# Designing a minibinder for sarcosine oxidase subunit gamma

The target is sarcosine oxidase subunit gamma from Yoonia.

Target sequence: MARLIALGAFGDLLPLQVGDVTCTEVVRETLFSVAPYRGQQKAVSAGLKTQLGLTLPAVGRRRAAGDVICQWIGHDAWIVSAPVTLDGLAAVTDQSDGYATLEITGASVEAVLARLVPLDLRSATFKVNHTARSLLGHLPVSITRTGPQAFEVMVMRSMAASLVHDLQEAMTGVAARGSA

Starting binder sequence: SKVKEMLEILKKLRKTESYKELAKENKSFKEDGEELYQTLEDNKDGGGLSPRNLRIAKDALEWIIKDLEKYEEANQ

Here is the predicted structure of the unmutated complex.
């Protein structure tokens, strides 16, 4: 009974719901960072296509094939949710234990994130499959829109509990405003 | 398949003059169309996208359609 779930990076902190906003863990068993060497982005993209069936997305974007994602995560680097070998074309690092990802959803999700994230996350400017490197509170995160009322937030695994606590506080504040 | 259906819709949209005009004026819109096209093309055969990633691709297509409709209303 007590062992019905495998504890992920968030332990038993998720799922979390306050008001109309929900946070749930996104489990990715593998993550590899990919940083193409200068001039090698086309070759890296071809290698990803051959091995994983997806090409390298543009800066600030995510692509998918099957349940595999590739997304830009900052200065000349991408994260891929599957193993890849890029034969001297890119620095490839196993990050499977380095990150934690949650999905945050709900009618008030933009109001919650607006308390913490200094980006314009409105749907007219930050659209589905747009991804950005930002702060959430003081935590460095990657944030991706995945639907009209849905975002993914990826953080260093060591900061997973801090992410949940910051989100819970913001969610509580938004819910209290609606009920007061 | 659902991926092939969305790909055919996007191909038709990309042929319209409104789409071509908006893509010339708006780099983000152009990039969004190219990214979705590549995603759908990459996944058009077999069991392509997972259910979650299929929903995300559908939402991306709906955003492209909304942007195009907004452009058409503004330029009639």
């Amino acid at each position: 009974m007590a062992r019905l779930i495998a504890l992920g990076a968030f332990g038993d902190l998720l799922p979390l719901q306050v008001g109309d906003v929900t946070c749930t863990e996104v489990v990715r068993e593998t993550l590899f960072s990919v940083a193409p060497y200068r001039g090698q982005q086309k070759a890296v993209s071809a290698g990803l296509k051959t091995q994983l069936g997806l090409t390298l997305p543009a800066v600030g974007r995510r692509r998918a094939a099957g349940d595999v994602i590739c997304q830009w995560i900052g200065h000349d680097a991408w994260i891929v949710s599957a193993p890849v070998t890029l034969d001297g074309l890119a620095a490839v690092t196993d990050q499977s234990d380095g990150y934690a990802t949650l999905e945050i959803t709900g009618a008030s999700v933009e109001a919650v994130l607006a308390r913490l994230v200094p980006l314009d996350l409105r749907s007219a400017t930050f659209k589905v499959n747009h991804t950005a490197r930002s702060l959430l509170g003081h935590l460095p995160v990657s944030i991706t829109r995945t639907g009209p009322q849905a975002f993914e937030v990826m953080v260093m695994r060591s900061m997973a509990a801090s992410l949940v606590h910051d989100l819970q506080e913001a969610m509580t504040g938004v819910a209290a405003r609606g009920s007061a | 398949s659902k991926v092939k259906e969305m790909l055919e819709i996007l191909k038709k949209l990309r042929k319209t003059e409104s789409y071509k005009e908006l893509a010339k004026e708006n780099k983000s819109f152009k990039e969004d169309g190219e990214e979705l096209y590549q995603t759908l093309e990459d996944n058009k055969d077999g069991g392509g996208l997972s259910p979650r990633n299929l929903r995300i691709a559908k939402d991306a297509l709906e955003w492209i359609i909304k942007d195009l409709e907004k452009y058409e209303e503004a330029n009639q």

All structures here are computed, and every effect on binding is judged from a model's assessment of the interface rather than measured.

## R52->D/I56->V

This pair of mutations in the binder's helix 4 is predicted to diminish binding relative to the starting design, our first baseline. R52 forms salt bridges with target E103 and E152, despite lying near target R28 and R62, while I56 rests against target T146. Aspartate may repel those glutamates and valine shortens the side chain, but the mutant cannot be placed reliably enough to check either idea.

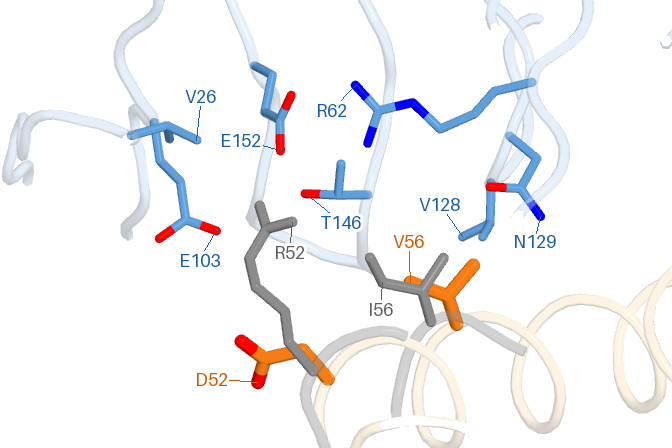
R52->D/I56->V near target E103, T146 and E152, with old side chains gray, new ones orange and target residues blue. The close-ups each come from a single predicted structure, whose polar contacts are dashed; a bond that most other predictions lack is treated as absent in the text.

## D59->M

Methionine at this helix 4 position is predicted to boost binding greatly. Like the aspartate, it lies against target V128 and P148, nonpolar residues that plausibly welcome an uncharged neighbor. Elsewhere, binder W63 gains contact with target R145, and binder R55 loses its salt bridge to target E103. The mutant becomes the baseline.

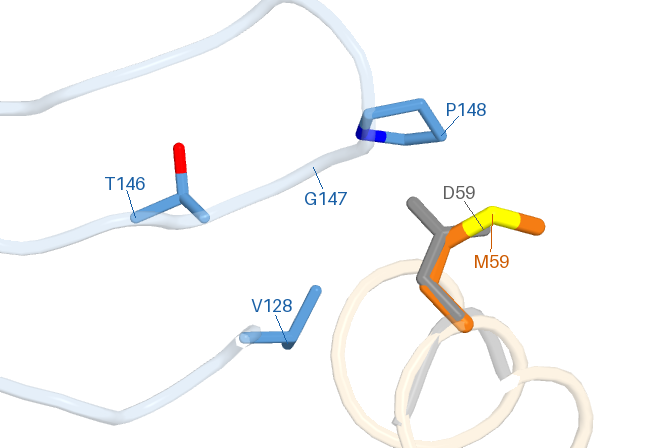
D59->M beside target V128 and P148.

## E35->I/S50->E

Together, E35->I and S50->E are predicted to diminish binding sharply. In helix 3, binder E35 pairs with target R63 and hydrogen-bonds to the backbone of target A58; isoleucine can do neither. Binder S50, in the loop before helix 4, touches target D67, which could repel a glutamate. With no dependable model of the complex, both explanations remain inferences.

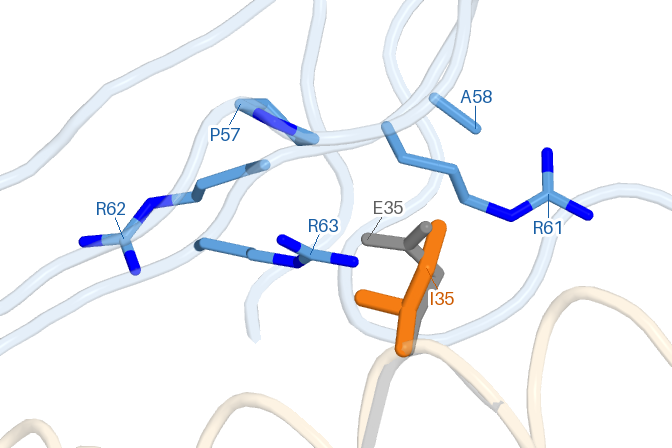
E35->I overlaid on the baseline complex, near target A58, R61 and R63.

## D32->E/R52->L

A large predicted drop in binding follows D32->E/R52->L. Binder D32, in helix 3, forms a salt bridge with target R61 and a hydrogen bond with target H130. Glutamate keeps the charge but changes the reach, while leucine at 52 cannot pair with the target's glutamates. The mutant's placement is uncertain, and the baseline stands.

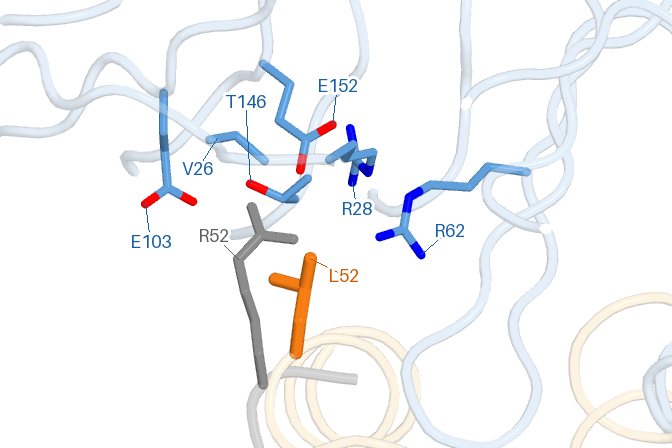
R52->L overlaid on the baseline complex, near target E103 and E152.

## N43->H/A60->V

These two mutations are predicted to diminish binding substantially, leaving no well-defined complex. Binder N43, in helix 3, hydrogen-bonds to the backbone of target A64 and G66, a geometry that a ring may not reproduce. In helix 4, valine adds branching where binder A60 meets target V128. Either could be responsible.

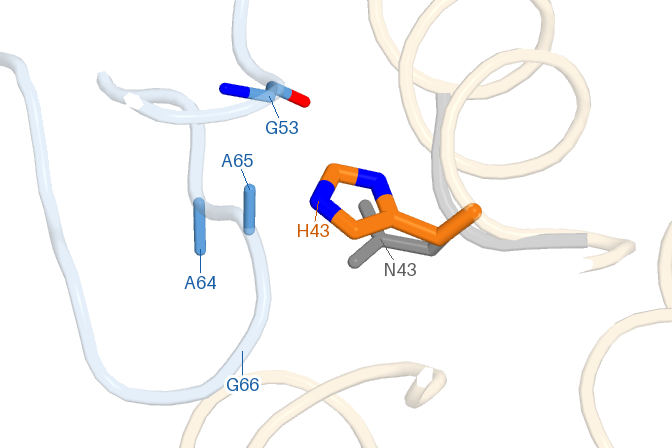
N43->H overlaid on the baseline complex, beside target A64, A65 and G66.

## N53->M

On its own, N53->M is predicted to diminish binding severely. This helix 4 asparagine sits against target A64 and hydrogen-bonds to the backbone of target G66. Methionine is longer and lacks the amide. The model no longer settles on an arrangement, suggesting that a compact polar group helps position the binder here.

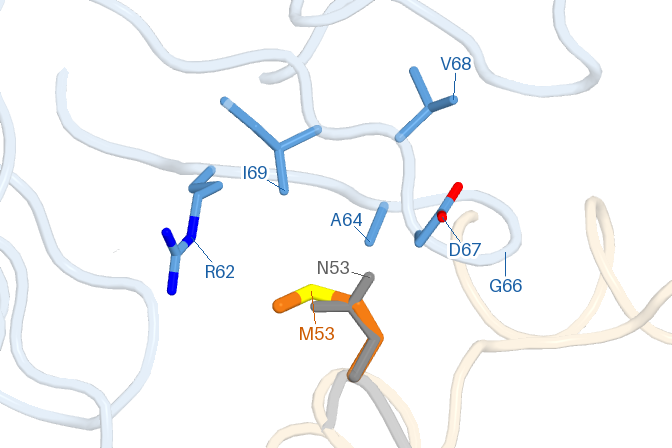
N53->M near target A64 and G66.

## E35->W/W63->L

Binding is predicted to fall steeply with E35->W/W63->L. Binder W63, in helix 4, spreads across target S123, K127, V128, R145 and P148, more surface than leucine is likely to cover. Tryptophan at 35 meanwhile removes the charge facing target R63. No trustworthy structure emerges to separate these effects.

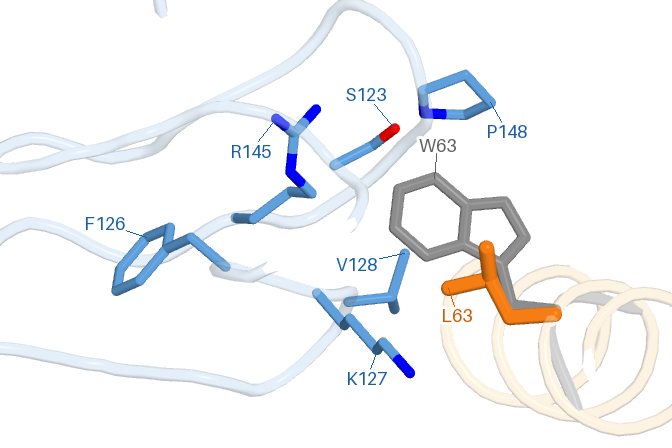
W63->L overlaid on the baseline complex, among target S123, K127, V128, R145 and P148.

## R52->Q/A60->F

This helix 4 double mutant is predicted to diminish binding heavily. Glutamine is polar but cannot replace binder R52's salt bridges to target E103 and E152, and phenylalanine brings a large ring to the alanine's place beside target V128. Whether charge or bulk matters more is unclear, since the binder's position is unresolved.

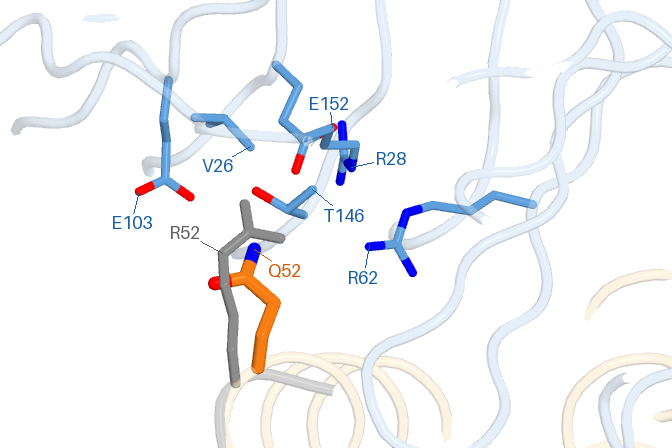
R52->Q overlaid on the baseline complex, near target E103 and E152.

## A60->H

Histidine at binder position 60 is predicted to boost binding. It keeps the alanine's contact with target V128 and adds a hydrogen bond to target N129, while binder E31 gains packing against target R61. There is evidently room for a ring in the model, and its polar nitrogen probably helps. A60->H joins D59->M in the baseline.

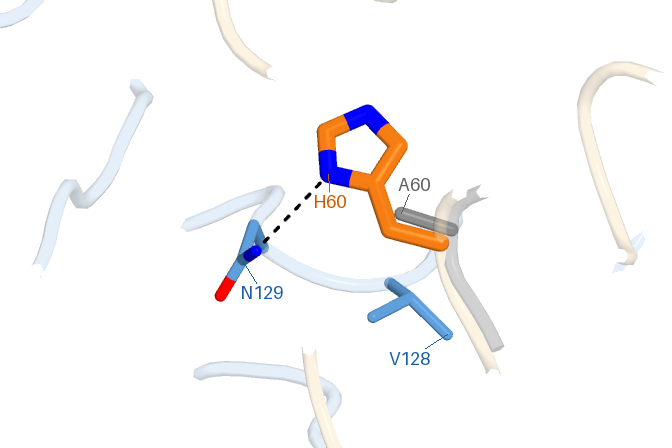
A60->H beside target V128 and N129.

## E35->L

E35->L is predicted to diminish binding markedly. Leucine still touches target R61 and R63, but the salt bridge to R63, the hydrogen bond to target A58 and the contact with target P57 disappear. Nearby, binder E31 stops packing against A58 and R61. Nonpolar contact seems a poor substitute for the carboxylate, consistent with the isoleucine and tryptophan mutants.

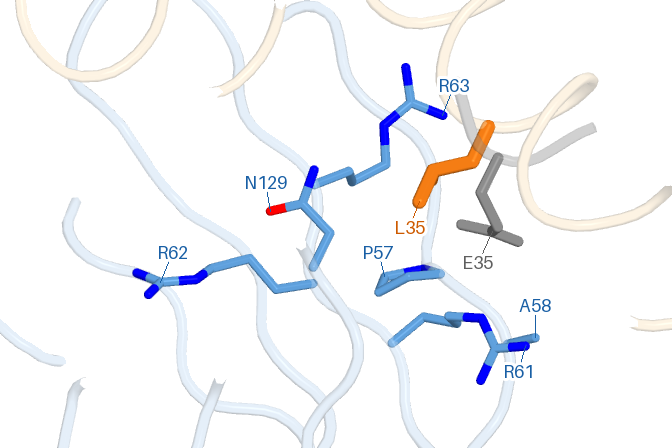
E35->L near target P57, A58, R61 and R63.

## N43->Y/W63->F

The combination N43->Y/W63->F is predicted to diminish binding considerably. Tyrosine removes the binder amide that engages the backbone of target A64 and G66. Phenylalanine keeps position 63 aromatic but offers less surface to the patch around target V128. The complex is too uncertain to show which loss counts.

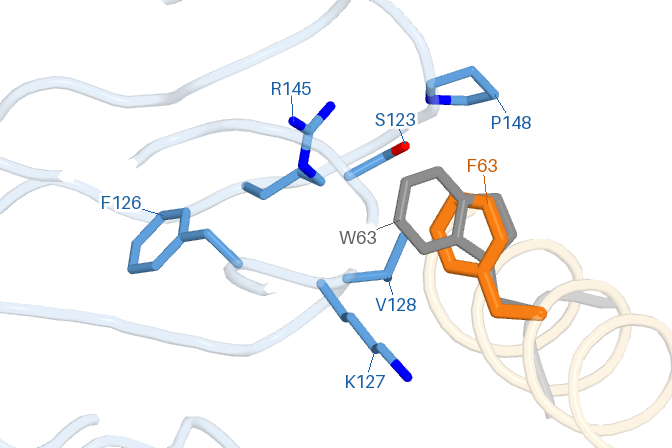
W63->F overlaid on the baseline complex, near target K127, V128 and R145.

## S50->A/M59->D

Made together, S50->A and M59->D are predicted to boost binding, and both enter the baseline. Binder A50 loses serine's side-chain hydrogen bond to target G66 but retains the backbone one and the contact with target D67. The restored binder D59 touches target G147 as well as V128 and P148. Binder D32 gains a salt bridge to target K127, and binder W63 a hydrogen bond to the backbone of target S123.

Methionine was favored at 59 earlier, so either its advantage depends on context or alanine outweighs its loss. Neither mutation can be credited alone.

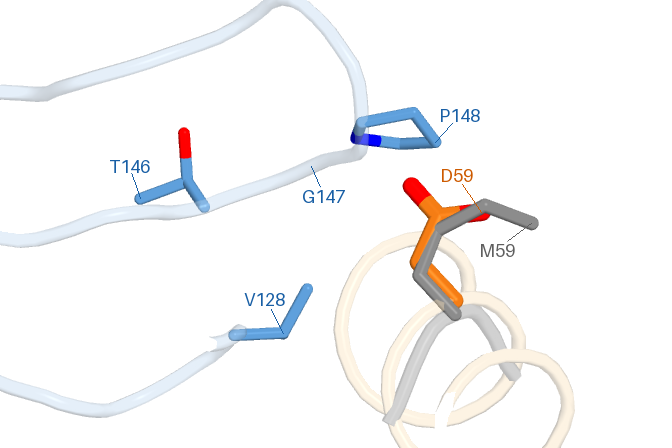
M59->D beside target V128, G147 and P148.

## S28->D/H60->F

With S28->D/H60->F, binding is predicted to diminish drastically. Binder S28, in helix 3, only grazes target R61 and H130, and aspartate adds charge there. Phenylalanine at 60 cannot make histidine's hydrogen bond to target N129. That loss is a plausible cause, but the mutations are coupled and the binder has no reliable placement.

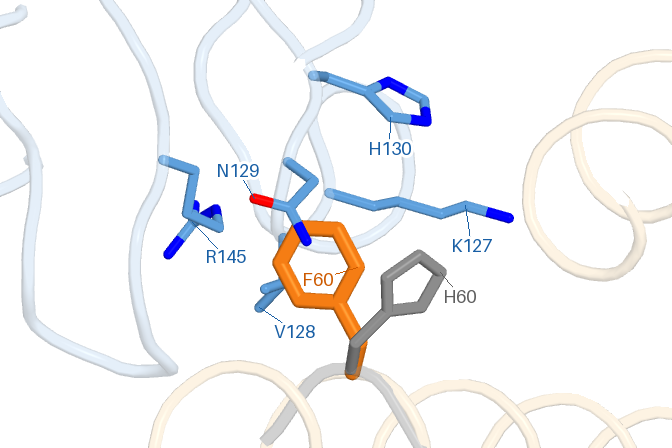
H60->F overlaid on the baseline complex, near target V128 and N129.

## R55->Y

This helix 4 mutation is predicted to diminish binding. Binder R55, whose salt bridge to target E103 is present again in the baseline, gives way to a ring against target P148. Binder W63 gains contact with target A124 but loses its hydrogen bond to target S123. Binder D32 also loses target K127, and binder L49 loses target A65. Since D59->M fared well without the E103 bridge, these wider changes may share the blame.

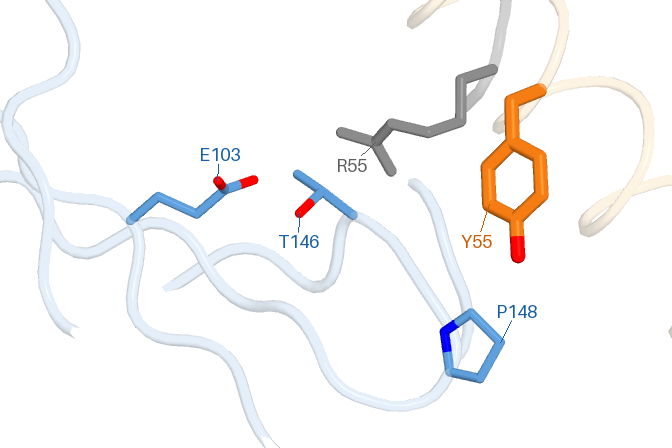
R55->Y near target E103 and P148.

## D42->K

Reversing this helix 3 charge is predicted to diminish binding strongly. Binder D42 forms a salt bridge with target K49, whereas lysine finds no lasting partner and the binder docks differently. Replacing attraction with repulsion is the likely reason.

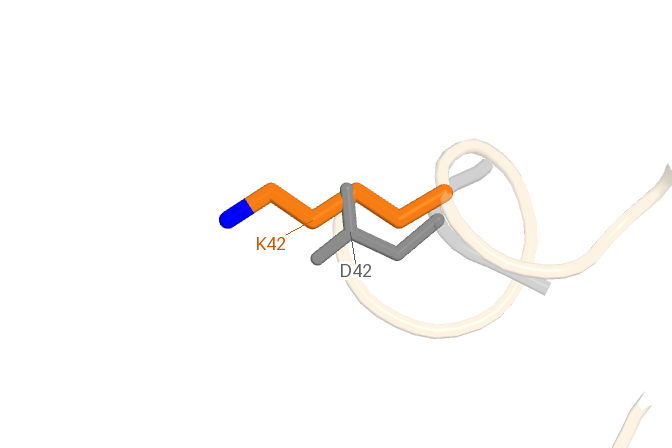
D42->K, with the previous binder overlaid on the new arrangement and no target residue near enough to draw.

## E31->H/R52->Y

E31->H/R52->Y brings a large predicted loss of binding. In helix 3, binder H31 keeps contact with target A58 but gives up glutamate's salt bridge to target R61. Binder Y52 trades arginine's salt bridges for a hydrogen bond to target E152 and packing on target T146.

Binder D42 and I56 pick up target G53 and V128, respectively, but binder H60 parts from target V128 and N129, and binder D32 from target K127. The new contacts apparently fail to make up for those lost.

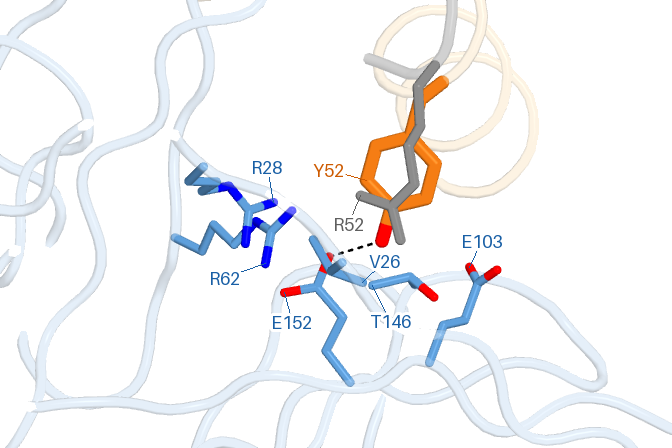
R52->Y near target E103, T146 and E152.

## E31->Q/G48->I

These mutations are predicted to diminish binding. Binder Q31 still lies against target A58 and R61, without the salt bridge. In the loop, binder G48 makes a backbone hydrogen bond to target G66 that I48 does not keep, perhaps because the turn needs glycine's flexibility. Binder D42 gains a hydrogen bond to the backbone of target T55 and binder R52 packs against target E152, but the bridge from binder D32 to target K127 breaks.

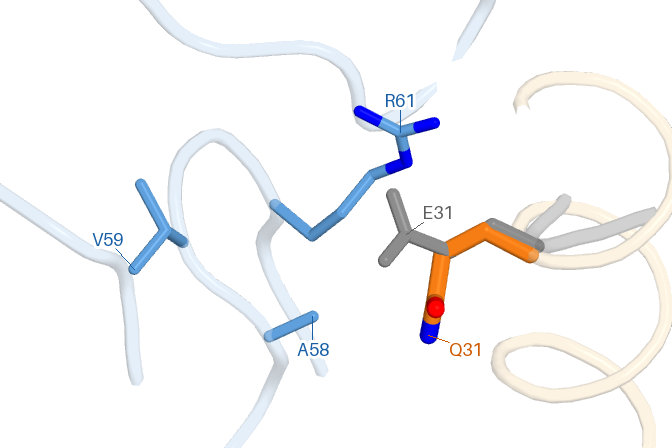
E31->Q beside target A58 and R61.

## R52->M/D67->E

This helix 4 pair is predicted to diminish binding greatly. Methionine has much of arginine's length but no charge for target E103 and E152. Glutamate lengthens binder D67, which forms a salt bridge with target K127. No convincing complex results, so neither effect is isolated.

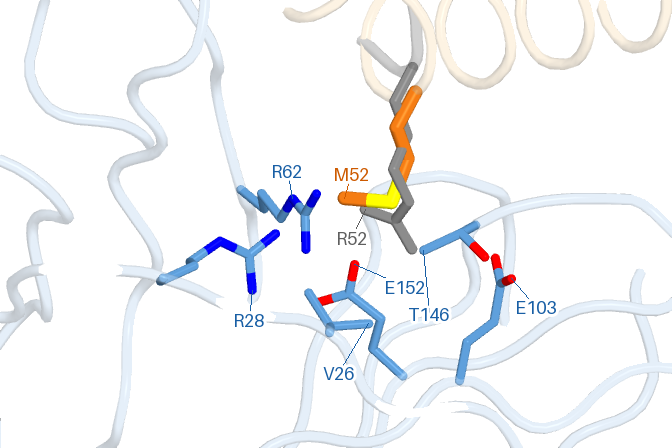
R52->M overlaid on the baseline complex, near target E103 and E152.

## The final design

The best design is the baseline established by S50->A/M59->D. With position 59 back to aspartate, it differs from the start only by S50->A and A60->H. Its interface is modelled with confidence, and its predicted binding is far better than the starting design's.

Final binder sequence: SKVKEMLEILKKLRKTESYKELAKENKSFKEDGEELYQTLEDNKDGGGLAPRNLRIAKDHLEWIIKDLEKYEEANQ

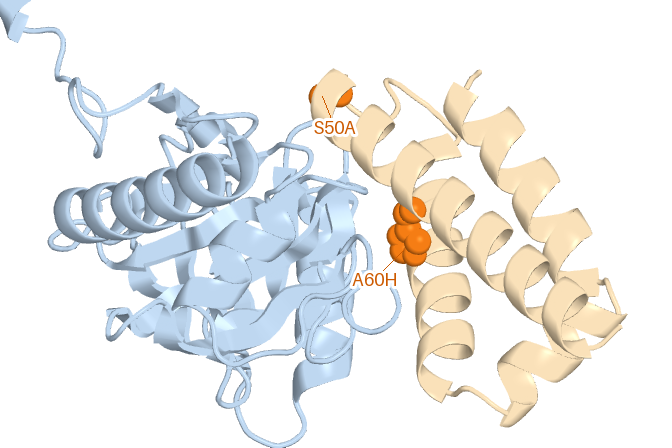
The final complex, with the target pale blue, the binder pale orange and side chains that differ from the start as orange spheres.

## What this target wants

The predictions favor an acidic face on binder helix 3: E31 and D32 for target R61, E35 for target R63, and D42 for target K49. Single mutations argue most directly against leucine at 35 and lysine at 42.

Around the binder's loop, they favor backbone recognition of target A64 and G66, using the amides of N43 and N53 and the main chain of G48 and A50. Bulkier replacements fare poorly at all four positions, though only N53->M was tested alone.

On binder helix 4, the predictions favor arginines at 52 and 55 facing the target's glutamates, histidine at 60 for target N129, tryptophan at 63 for the patch around target V128, and aspartate at 67 for target K127. Every replacement of R52 or W63 lowers predicted binding, although always alongside another mutation. Position 59 accommodates methionine or aspartate, depending on context. Above all, the predictions discourage trading salt bridges and side-chain hydrogen bonds for nonpolar bulk.